The target was acetoacetate decarboxylase (ADC) from Actinomycetes.

Target sequence: MIVSPHTRWRGDDLHGRVPVITPVWVRLDALYVRVPGAPEHVVETGLDVTGEVPGRLHGWFPTVKGDWLGVVNFDLAYADGRRDKLHLPDQLVPAYALRPRRT

Starting antibody Fv, with heavy (HC) and light (LC) chains each numbered sequentially: VH: QVQLVESGGGVVRPGRSLRLSCAASGFTFSRYDMNWVRQAPGKGLEWVAYIDSDGDHKYYRDSVKGRFTISRDDSKNTLYLQMNSLRTEDTAVYYCARDYAFTPDEDGIIDYNMVWGLGTTVTVSS VL: DIVMTQSPLSLSVTPGEPASISCRSSQSLDEPGVTPQLDWYLQKPGHSPQLLIYLGSNRASGVPDRFSGSGSGTEYTLKISRVEAEDVGVYYCMQRAKAPFTFGQGTKLEIK

The two are predicted to dock like this:
Amino acid sequence: MIVSPHTRWRGDDLHGRVPVITPVWVRLDALYVRVPGAPEHVVETGLDVTGEVPGRLHGWFPTVKGDWLGVVNFDLAYADGRRDKLHLPDQLVPAYALRPRRT
Amino acid sequence: QVQLVESGGGVVRPGRSLRLSCAASGFTFSRYDMNWVRQAPGKGLEWVAYIDSDGDHKYYRDSVKGRFTISRDDSKNTLYLQMNSLRTEDTAVYYCARDYAFTPDEDGIIDYNMVWGLGTTVTVSS
Amino acid sequence: DIVMTQSPLSLSVTPGEPASISCRSSQSLDEPGVTPQLDWYLQKPGHSPQLLIYLGSNRASGVPDRFSGSGSGTEYTLKISRVEAEDVGVYYCMQRAKAPFTFGQGTKLEIK
Repeated sequence: MIVSPHTRWRGDDLHGRVPVITPVWVRLDALYVRVPGAPEHVVETGLDVTGEVPGRLHGWFPTVKGDWLGVVNFDLAYADGRRDKLHLPDQLVPAYALRPRRT
Repeated sequence: QVQLVESGGGVVRPGRSLRLSCAASGFTFSRYDMNWVRQAPGKGLEWVAYIDSDGDHKYYRDSVKGRFTISRDDSKNTLYLQMNSLRTEDTAVYYCARDYAFTPDEDGIIDYNMVWGLGTTVTVSS
Repeated sequence: DIVMTQSPLSLSVTPGEPASISCRSSQSLDEPGVTPQLDWYLQKPGHSPQLLIYLGSNRASGVPDRFSGSGSGTEYTLKISRVEAEDVGVYYCMQRAKAPFTFGQGTKLEIK
């Protein structure tokens, strides 16, 4: 049984928690958008927020504006190639930054 | 209400081409990944090709790579399979199949049903 | 390619009795913390395939609760607690974990 710690909102049992954990791609470029013309800055030990990373989707929440946020676990790598990753459980990720992962 | 109708099947000689179409209705076509699956006479089911909802990721079984091309036109709610260099072993009923929903609909429901069309028959014989 | 192997390939069952069909994959169909990427289908005579069980153990809409799916890793099972006449047809497992998506050979279920 898979239970998100925060998928129980006061709607009904179908919201926030889903019966499956879905493999997804998290589109980091869609999630961490930069202001056009932002100064170039390179932090060699910084988090790599480019491209897509694998994630595990285990819930959904609606917003008051009608959009959906997926509850996703994913990791970010550091740009210096270290083995350690930043583990990000239970992140609220907009649906537009998610796609199914098969491969 | 969800409906998939295949067309474009027929009888052709080896080496010829056919283009299959699958007309979709009753759902928002652009939200769904799509598949082609075939079944040779008296045989089991065999997956053929897959395309994701954006059209960016396509996969094929090895025996059809380079000969078959899956595509979609979301403005026409239509899935296609272009089949070139047809062989007798391609003889089958071809099914269009809608994959399950990825995101909730307006009511917060994710439809996990995969939906199959009625099939269109392709016969490759000399 | 992930090879899916079903057993038995043919099954003859007295109405009201249980049936069990197994499906073995050549590679694991789950990654840690992800629901298994395996479905079960029934193709009744003269019809298109219909989904019974999705993603390991979830019953599709309208599927009776006498059908259940279980398993993990490389071993999966479809069980019918009490076979009825309308259950006749060919049962397939399919993996959706890796392209190309592949089916088992099918298990033909008949009534004695």

All structures, and all verdicts on whether an edit helped, hurt or maintained binding, were computed rather than measured.

## Mutant 1

HC D54E and P104A were combined with LC R96K and F101K. HC D54 had formed a salt bridge with target R27, and HC P104 had rested against target W60 and W68. Both LC residues had adjoined target R102.

The mutant underperformed the starting design by far in silico and was dropped. No reliable pose emerged to show why.

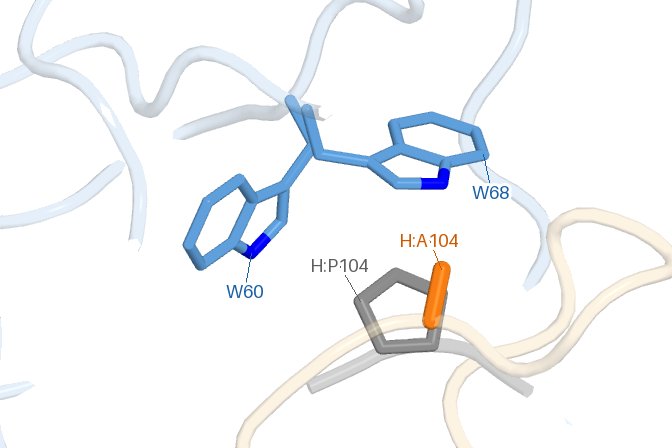
HC P104A beside target W60 and W68, with the old side chain gray, the new one orange and target residues blue. The close-ups each come from a single predicted structure, whose polar contacts are dashed; only those that persist from model to model count as bonds in the text.

## Mutant 2

HC D105Y, LC G33R and LC N58S changed residues that had only grazed the target, at W68, I21/R56 and P19/V20 respectively.

In silico, this combination underperformed heavily and was discarded. Its placement was uncertain, though an arginine near target R56 might have been repelled.

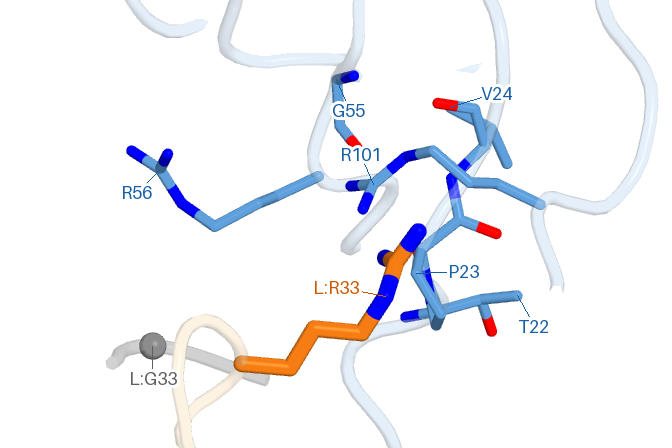
LC G33R, overlaid on the earlier pose, near target P23, R56 and R101.

## Mutant 3

HC F102L was paired with LC R96M. The phenylalanine had nestled among target V24, L57, L98, R99 and P100, while the arginine had faced the like-charged target R102.

The pair outperformed the start in silico and became the working design. In a shifted pose, leucine kept those partners, methionine lay against target R102, and HC D52 and D54 gained salt bridges to target R99. Relief of charge repulsion plausibly helped, although neither edit was tested alone.

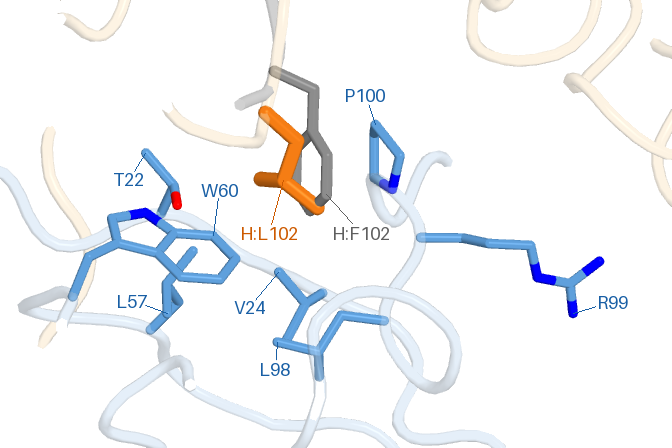
HC F102L among target V24, L57, L98, R99 and P100.

## Mutant 4

The edits were HC Y100P, HC T103V and LC G56V. The tyrosine had brushed target P100 and R102, the threonine had leaned on target W60, and the glycine had lacked a lasting contact.

This mutant outperformed the working design in silico and replaced it. HC V103 reached target W60, W68 and A95, while the other new residues made no stable contact. Exchanging a hydroxyl for a methyl probably suited this aromatic patch, but the companion edits may have contributed.

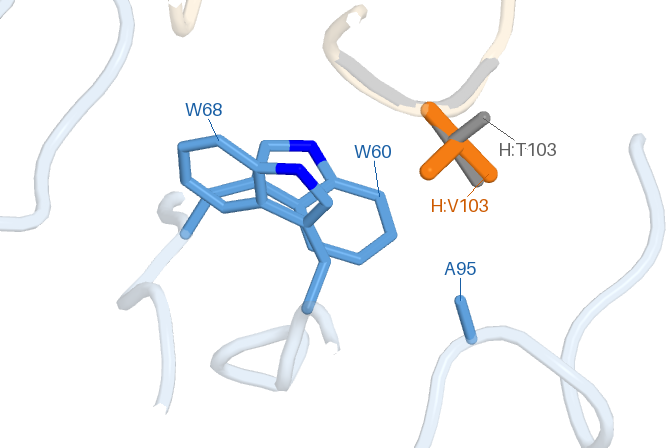
HC T103V beside target W60, W68 and A95.

## Mutant 5

HC Y50V replaced a tyrosine lying against target R102. HC P104W replaced the proline that touched target W60 and W68 and hydrogen-bonded to the latter through its backbone.

Severe underperformance in silico ruled the pair out. No dependable pose was found; tryptophan may have been too bulky or unable to preserve the loop's shape.

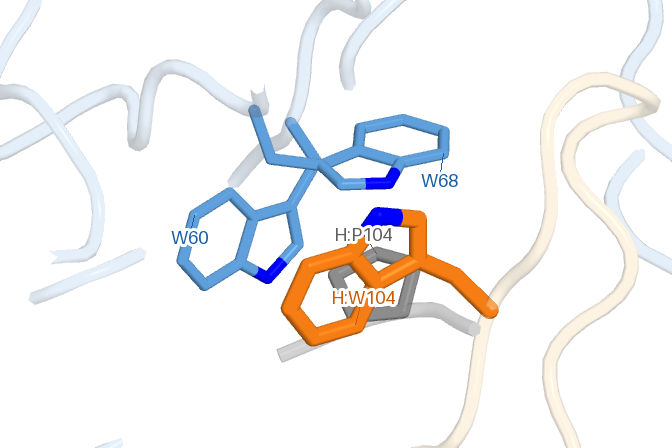
HC P104W, overlaid on the earlier pose, beside target W60 and W68.

## Mutant 6

HC D54E came with HC Y59W. The aspartate had bridged to target R27 and R99, and the tyrosine had touched target R102 and hydrogen-bonded to its backbone.

The mutant roughly matched the working design in silico and was not adopted. Glutamate retained only the R27 bridge, and tryptophan touched R102 without the hydrogen bond, suggesting that the lost interactions were dispensable.

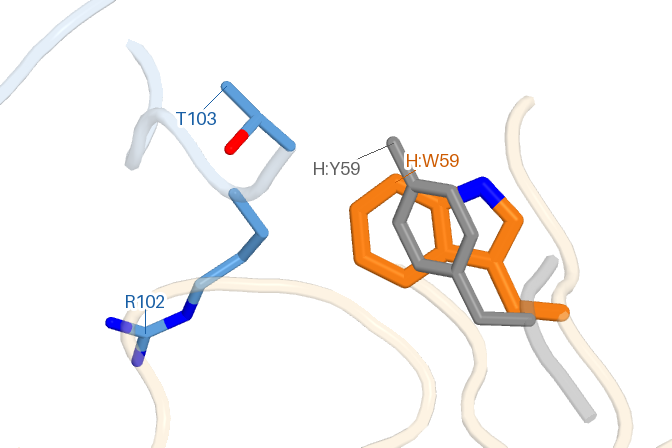
HC Y59W near target R102 and T103.

## Mutant 7

Four HC edits came together: D56E, V103T, P104L and D107N. HC D56 had formed a salt bridge with target R99, HC V103 and P104 had covered target W60 and W68, and HC D107 had no regular partner.

The set underperformed greatly in silico and was rejected. It could not be placed reliably, perhaps because two adjacent contacts with the tryptophans were disturbed at once.

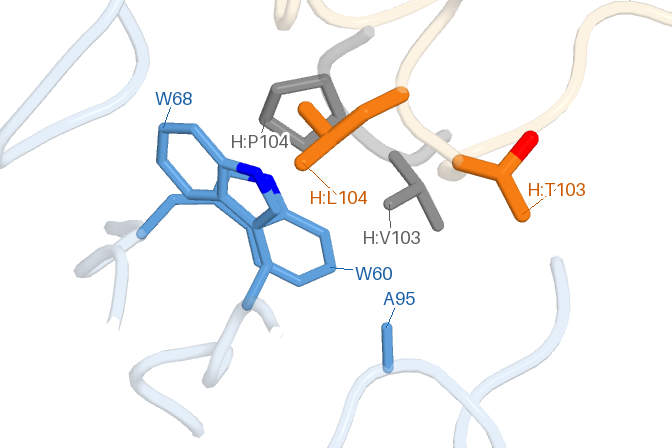
HC P104L and V103T near target W60, W68 and A95.

## Mutant 8

HC D54G, HC L102F and LC M96Q altered, respectively, the bridges to target R27 and R99, the contact around target L57, and the contact with target R102.

This mutant underperformed in silico, so the working design stood. Phenylalanine occupied the same patch and glutamine hydrogen-bonded to R102, but glycine lost both salt bridges, a plausible source of the decline.

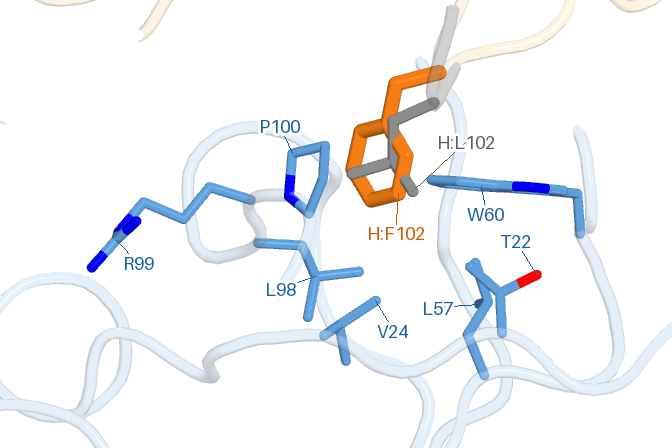
HC L102F among target V24, L57, W60 and L98.

## Mutant 9

HC E106P accompanied LC P32E, K98Q and A99V. HC E106 had made no persistent contact, LC P32 had skimmed target R56, and LC K98 and A99 had just reached target T103.

Together they outperformed the working design in silico and were carried forward. LC Q98 settled against target T103, and LC A97 gained a backbone-to-backbone hydrogen bond with it. The other new residues touched only lightly. A closer fit to the target's C-terminus may have outweighed the loss of some HC contacts with target R99 and R102.

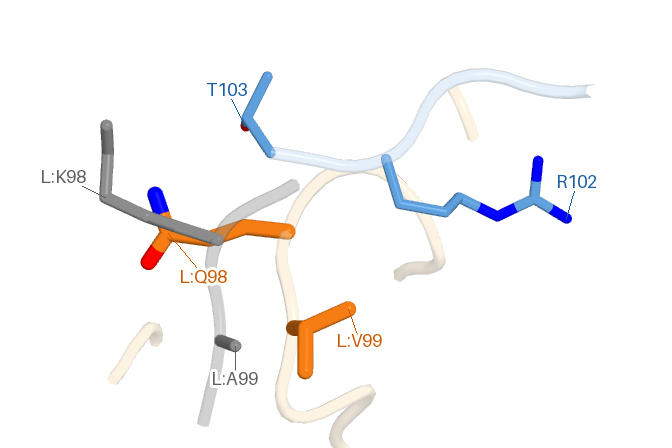
LC A99V and K98Q beside target R102 and T103.

## Mutant 10

The HC received V103P, I109V and Y112V. On the target, the valine had contacted W60, W68 and A95, the isoleucine had grazed R8 to R10, and the tyrosine had rested on W9 and V20.

The result underperformed by a wide margin in silico and was set aside. Proline kept the valine's partners, but the pose moved, HC V109 lost contact and HC V112 met target R8 instead. Losing the aromatic ring and the salt bridge from LC E31 to target R101 may both have mattered.

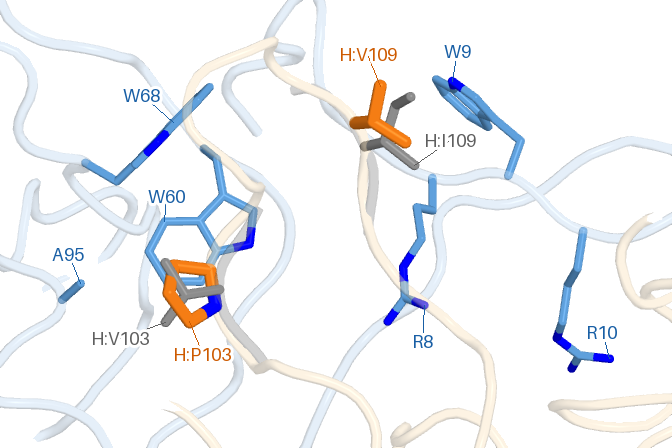
HC V103P and I109V with target R8 to R10, W60 and W68.

## Mutant 11

HC L102F and V103T, with LC E32P and M96R, restored four starting residues. The outgoing HC pair had covered the target's L57 and W60 patches, LC E32 had brushed target R56, and LC M96 had made a backbone hydrogen bond to target R102.

In silico, the reversion underperformed sharply and was abandoned. The pose shifted, HC T103 reached only target W60, and LC R96 again faced target R102. Reduced nonpolar contact and renewed repulsion were likely contributors.

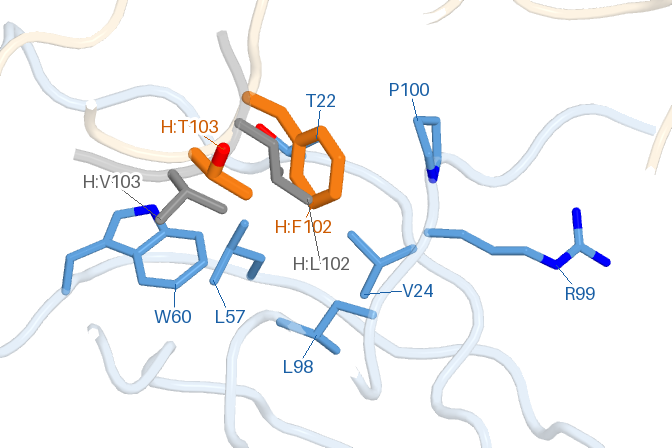
HC L102F and V103T near target L57, W60, W68 and L98.

## Mutant 12

HC G108N was joined by LC E32D. The glycine had lightly touched target H6 to R8 and W68, and the glutamate had grazed target R56.

The pair underperformed in silico and was not kept. Asparagine pressed against target H6 and W68, but LC E31 lost its bridge to target R101 and LC Q37 left target P23. The local gain apparently did not repay those losses.

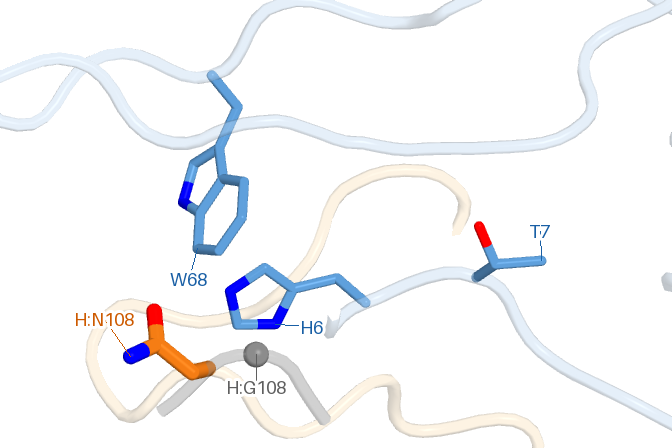
HC G108N beside target H6, T7 and W68.

## Mutant 13

HC I109F was tried with LC T35F, M96E and F101Y. The isoleucine had skirted target R8 to R10, the threonine had touched target V20 and hydrogen-bonded to the I21 backbone, and the other two had engaged target R102.

The mutant performed about level in silico, leaving the working design unchanged. HC F109 lay more fully against target R8 to R10, and LC Y101 hydrogen-bonded to target R102. LC F35 and E96 kept their backbone bonds. Losses, including the threonine's side-chain bond and the LC E31 salt bridge, may have cancelled the gains.

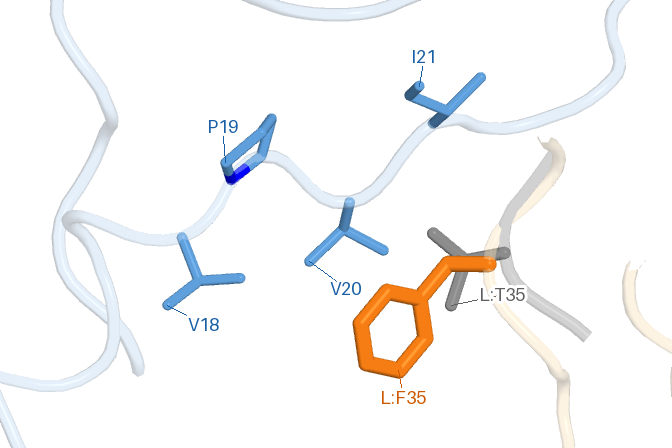
LC T35F beside target V20 and I21.

## Mutant 14

HC D54G, V103G and I109E were combined with LC D30E. The HC residues had, respectively, bridged to target R27, covered the target's tryptophan patch and grazed target R8 to R10. LC D30 had no steady partner.

This mutant underperformed drastically in silico and was dropped. In a shifted pose, HC G103 scarcely reached target W60, and the other new residues held no contact. Stripping away both a salt bridge and a nonpolar anchor was the likely cost.

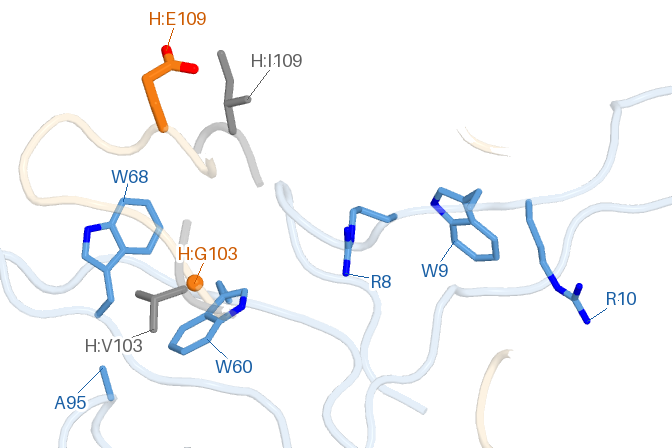
HC V103G and I109E with target R8 to R10, W60 and W68.

## Mutant 15

HC D107F and D111S replaced two aspartates that had no consistent contact with the target.

The pair underperformed strongly in silico and was rejected. Neither new residue engaged the target. HC P104 lost its backbone bond to target W68, but mutant 13 had tolerated that, so the contacts did not explain the result.

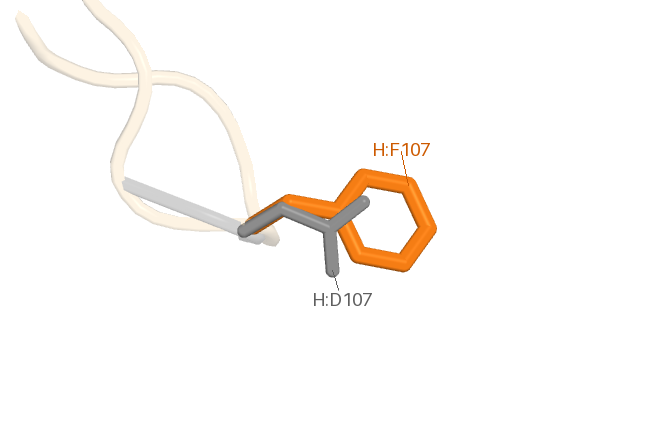
HC D107F, with no target residue close enough to draw.

## Mutant 16

The edits were HC L102F, HC P104V and LC N58P. On the target, the leucine had contacted L57 and L98 to P100, the proline had held W60 and W68, and the asparagine had brushed W9.

In silico, the mutant underperformed the working design by far and was discarded. As the pose moved, HC F102 left target L98 to P100, HC V104 touched both tryptophans while HC V103 lost them, and LC P58 met target V20. Without its proline, the HC loop may have slipped out of position.

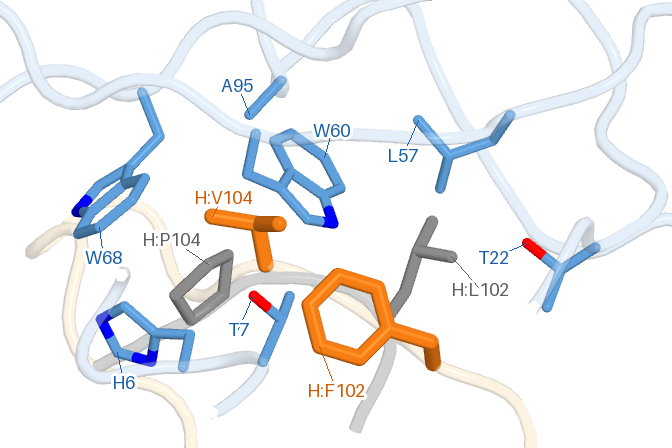
HC L102F and P104V near target L57, W60, W68 and A95.

## The final design and the target's preferences

Mutant 9 was the best overall, far outperforming the start in silico, with a moderately confident predicted interface. It carried HC Y100P, F102L, T103V and E106P, and LC P32E, G56V, R96M, K98Q and A99V.

Final sequence: VH: QVQLVESGGGVVRPGRSLRLSCAASGFTFSRYDMNWVRQAPGKGLEWVAYIDSDGDHKYYRDSVKGRFTISRDDSKNTLYLQMNSLRTEDTAVYYCARDPALVPDPDGIIDYNMVWGLGTTVTVSS VL: DIVMTQSPLSLSVTPGEPASISCRSSQSLDEEGVTPQLDWYLQKPGHSPQLLIYLVSNRASGVPDRFSGSGSGTEYTLKISRVEAEDVGVYYCMQMAQVPFTFGQGTKLEIK

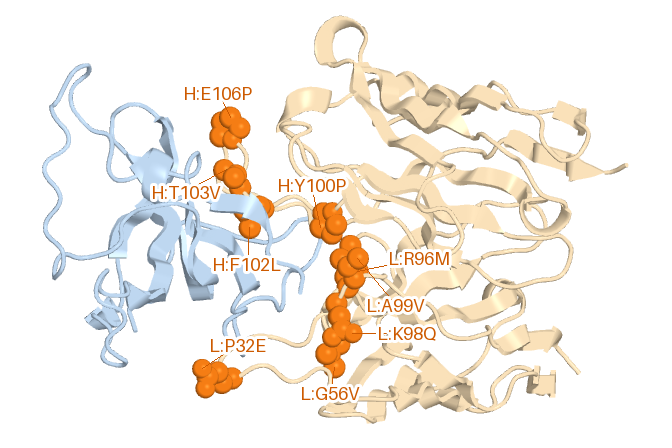
The final complex, with the target pale blue, the binder pale orange and side chains that differ from the start as orange spheres.

Because edits always came in groups, the preferences at single positions remained inferences. The predictions favored a compact nonpolar core: leucine at HC 102 against target L57 and L98 to P100, with valine at HC 103 and proline at HC 104 against target W60 and W68. Nearby, they favored keeping aromatic HC Y112 on target W9 and V20.

Around that core, the favored design placed acidic HC D54, HC D99 and LC E31 opposite target R27, R102 and R101, respectively. Backbone hydrogen bonds tied LC T35 to target I21 and LC A97 to target T103. LC 96, beside target R102, suited methionine and appeared to tolerate glutamate.

The predictions argued against a positive charge at LC 96, glycine at HC 54 or 103, a return to phenylalanine at HC 102, and replacing HC P104. They also favored keeping HC D107 and D111, even though neither steadily touched the target.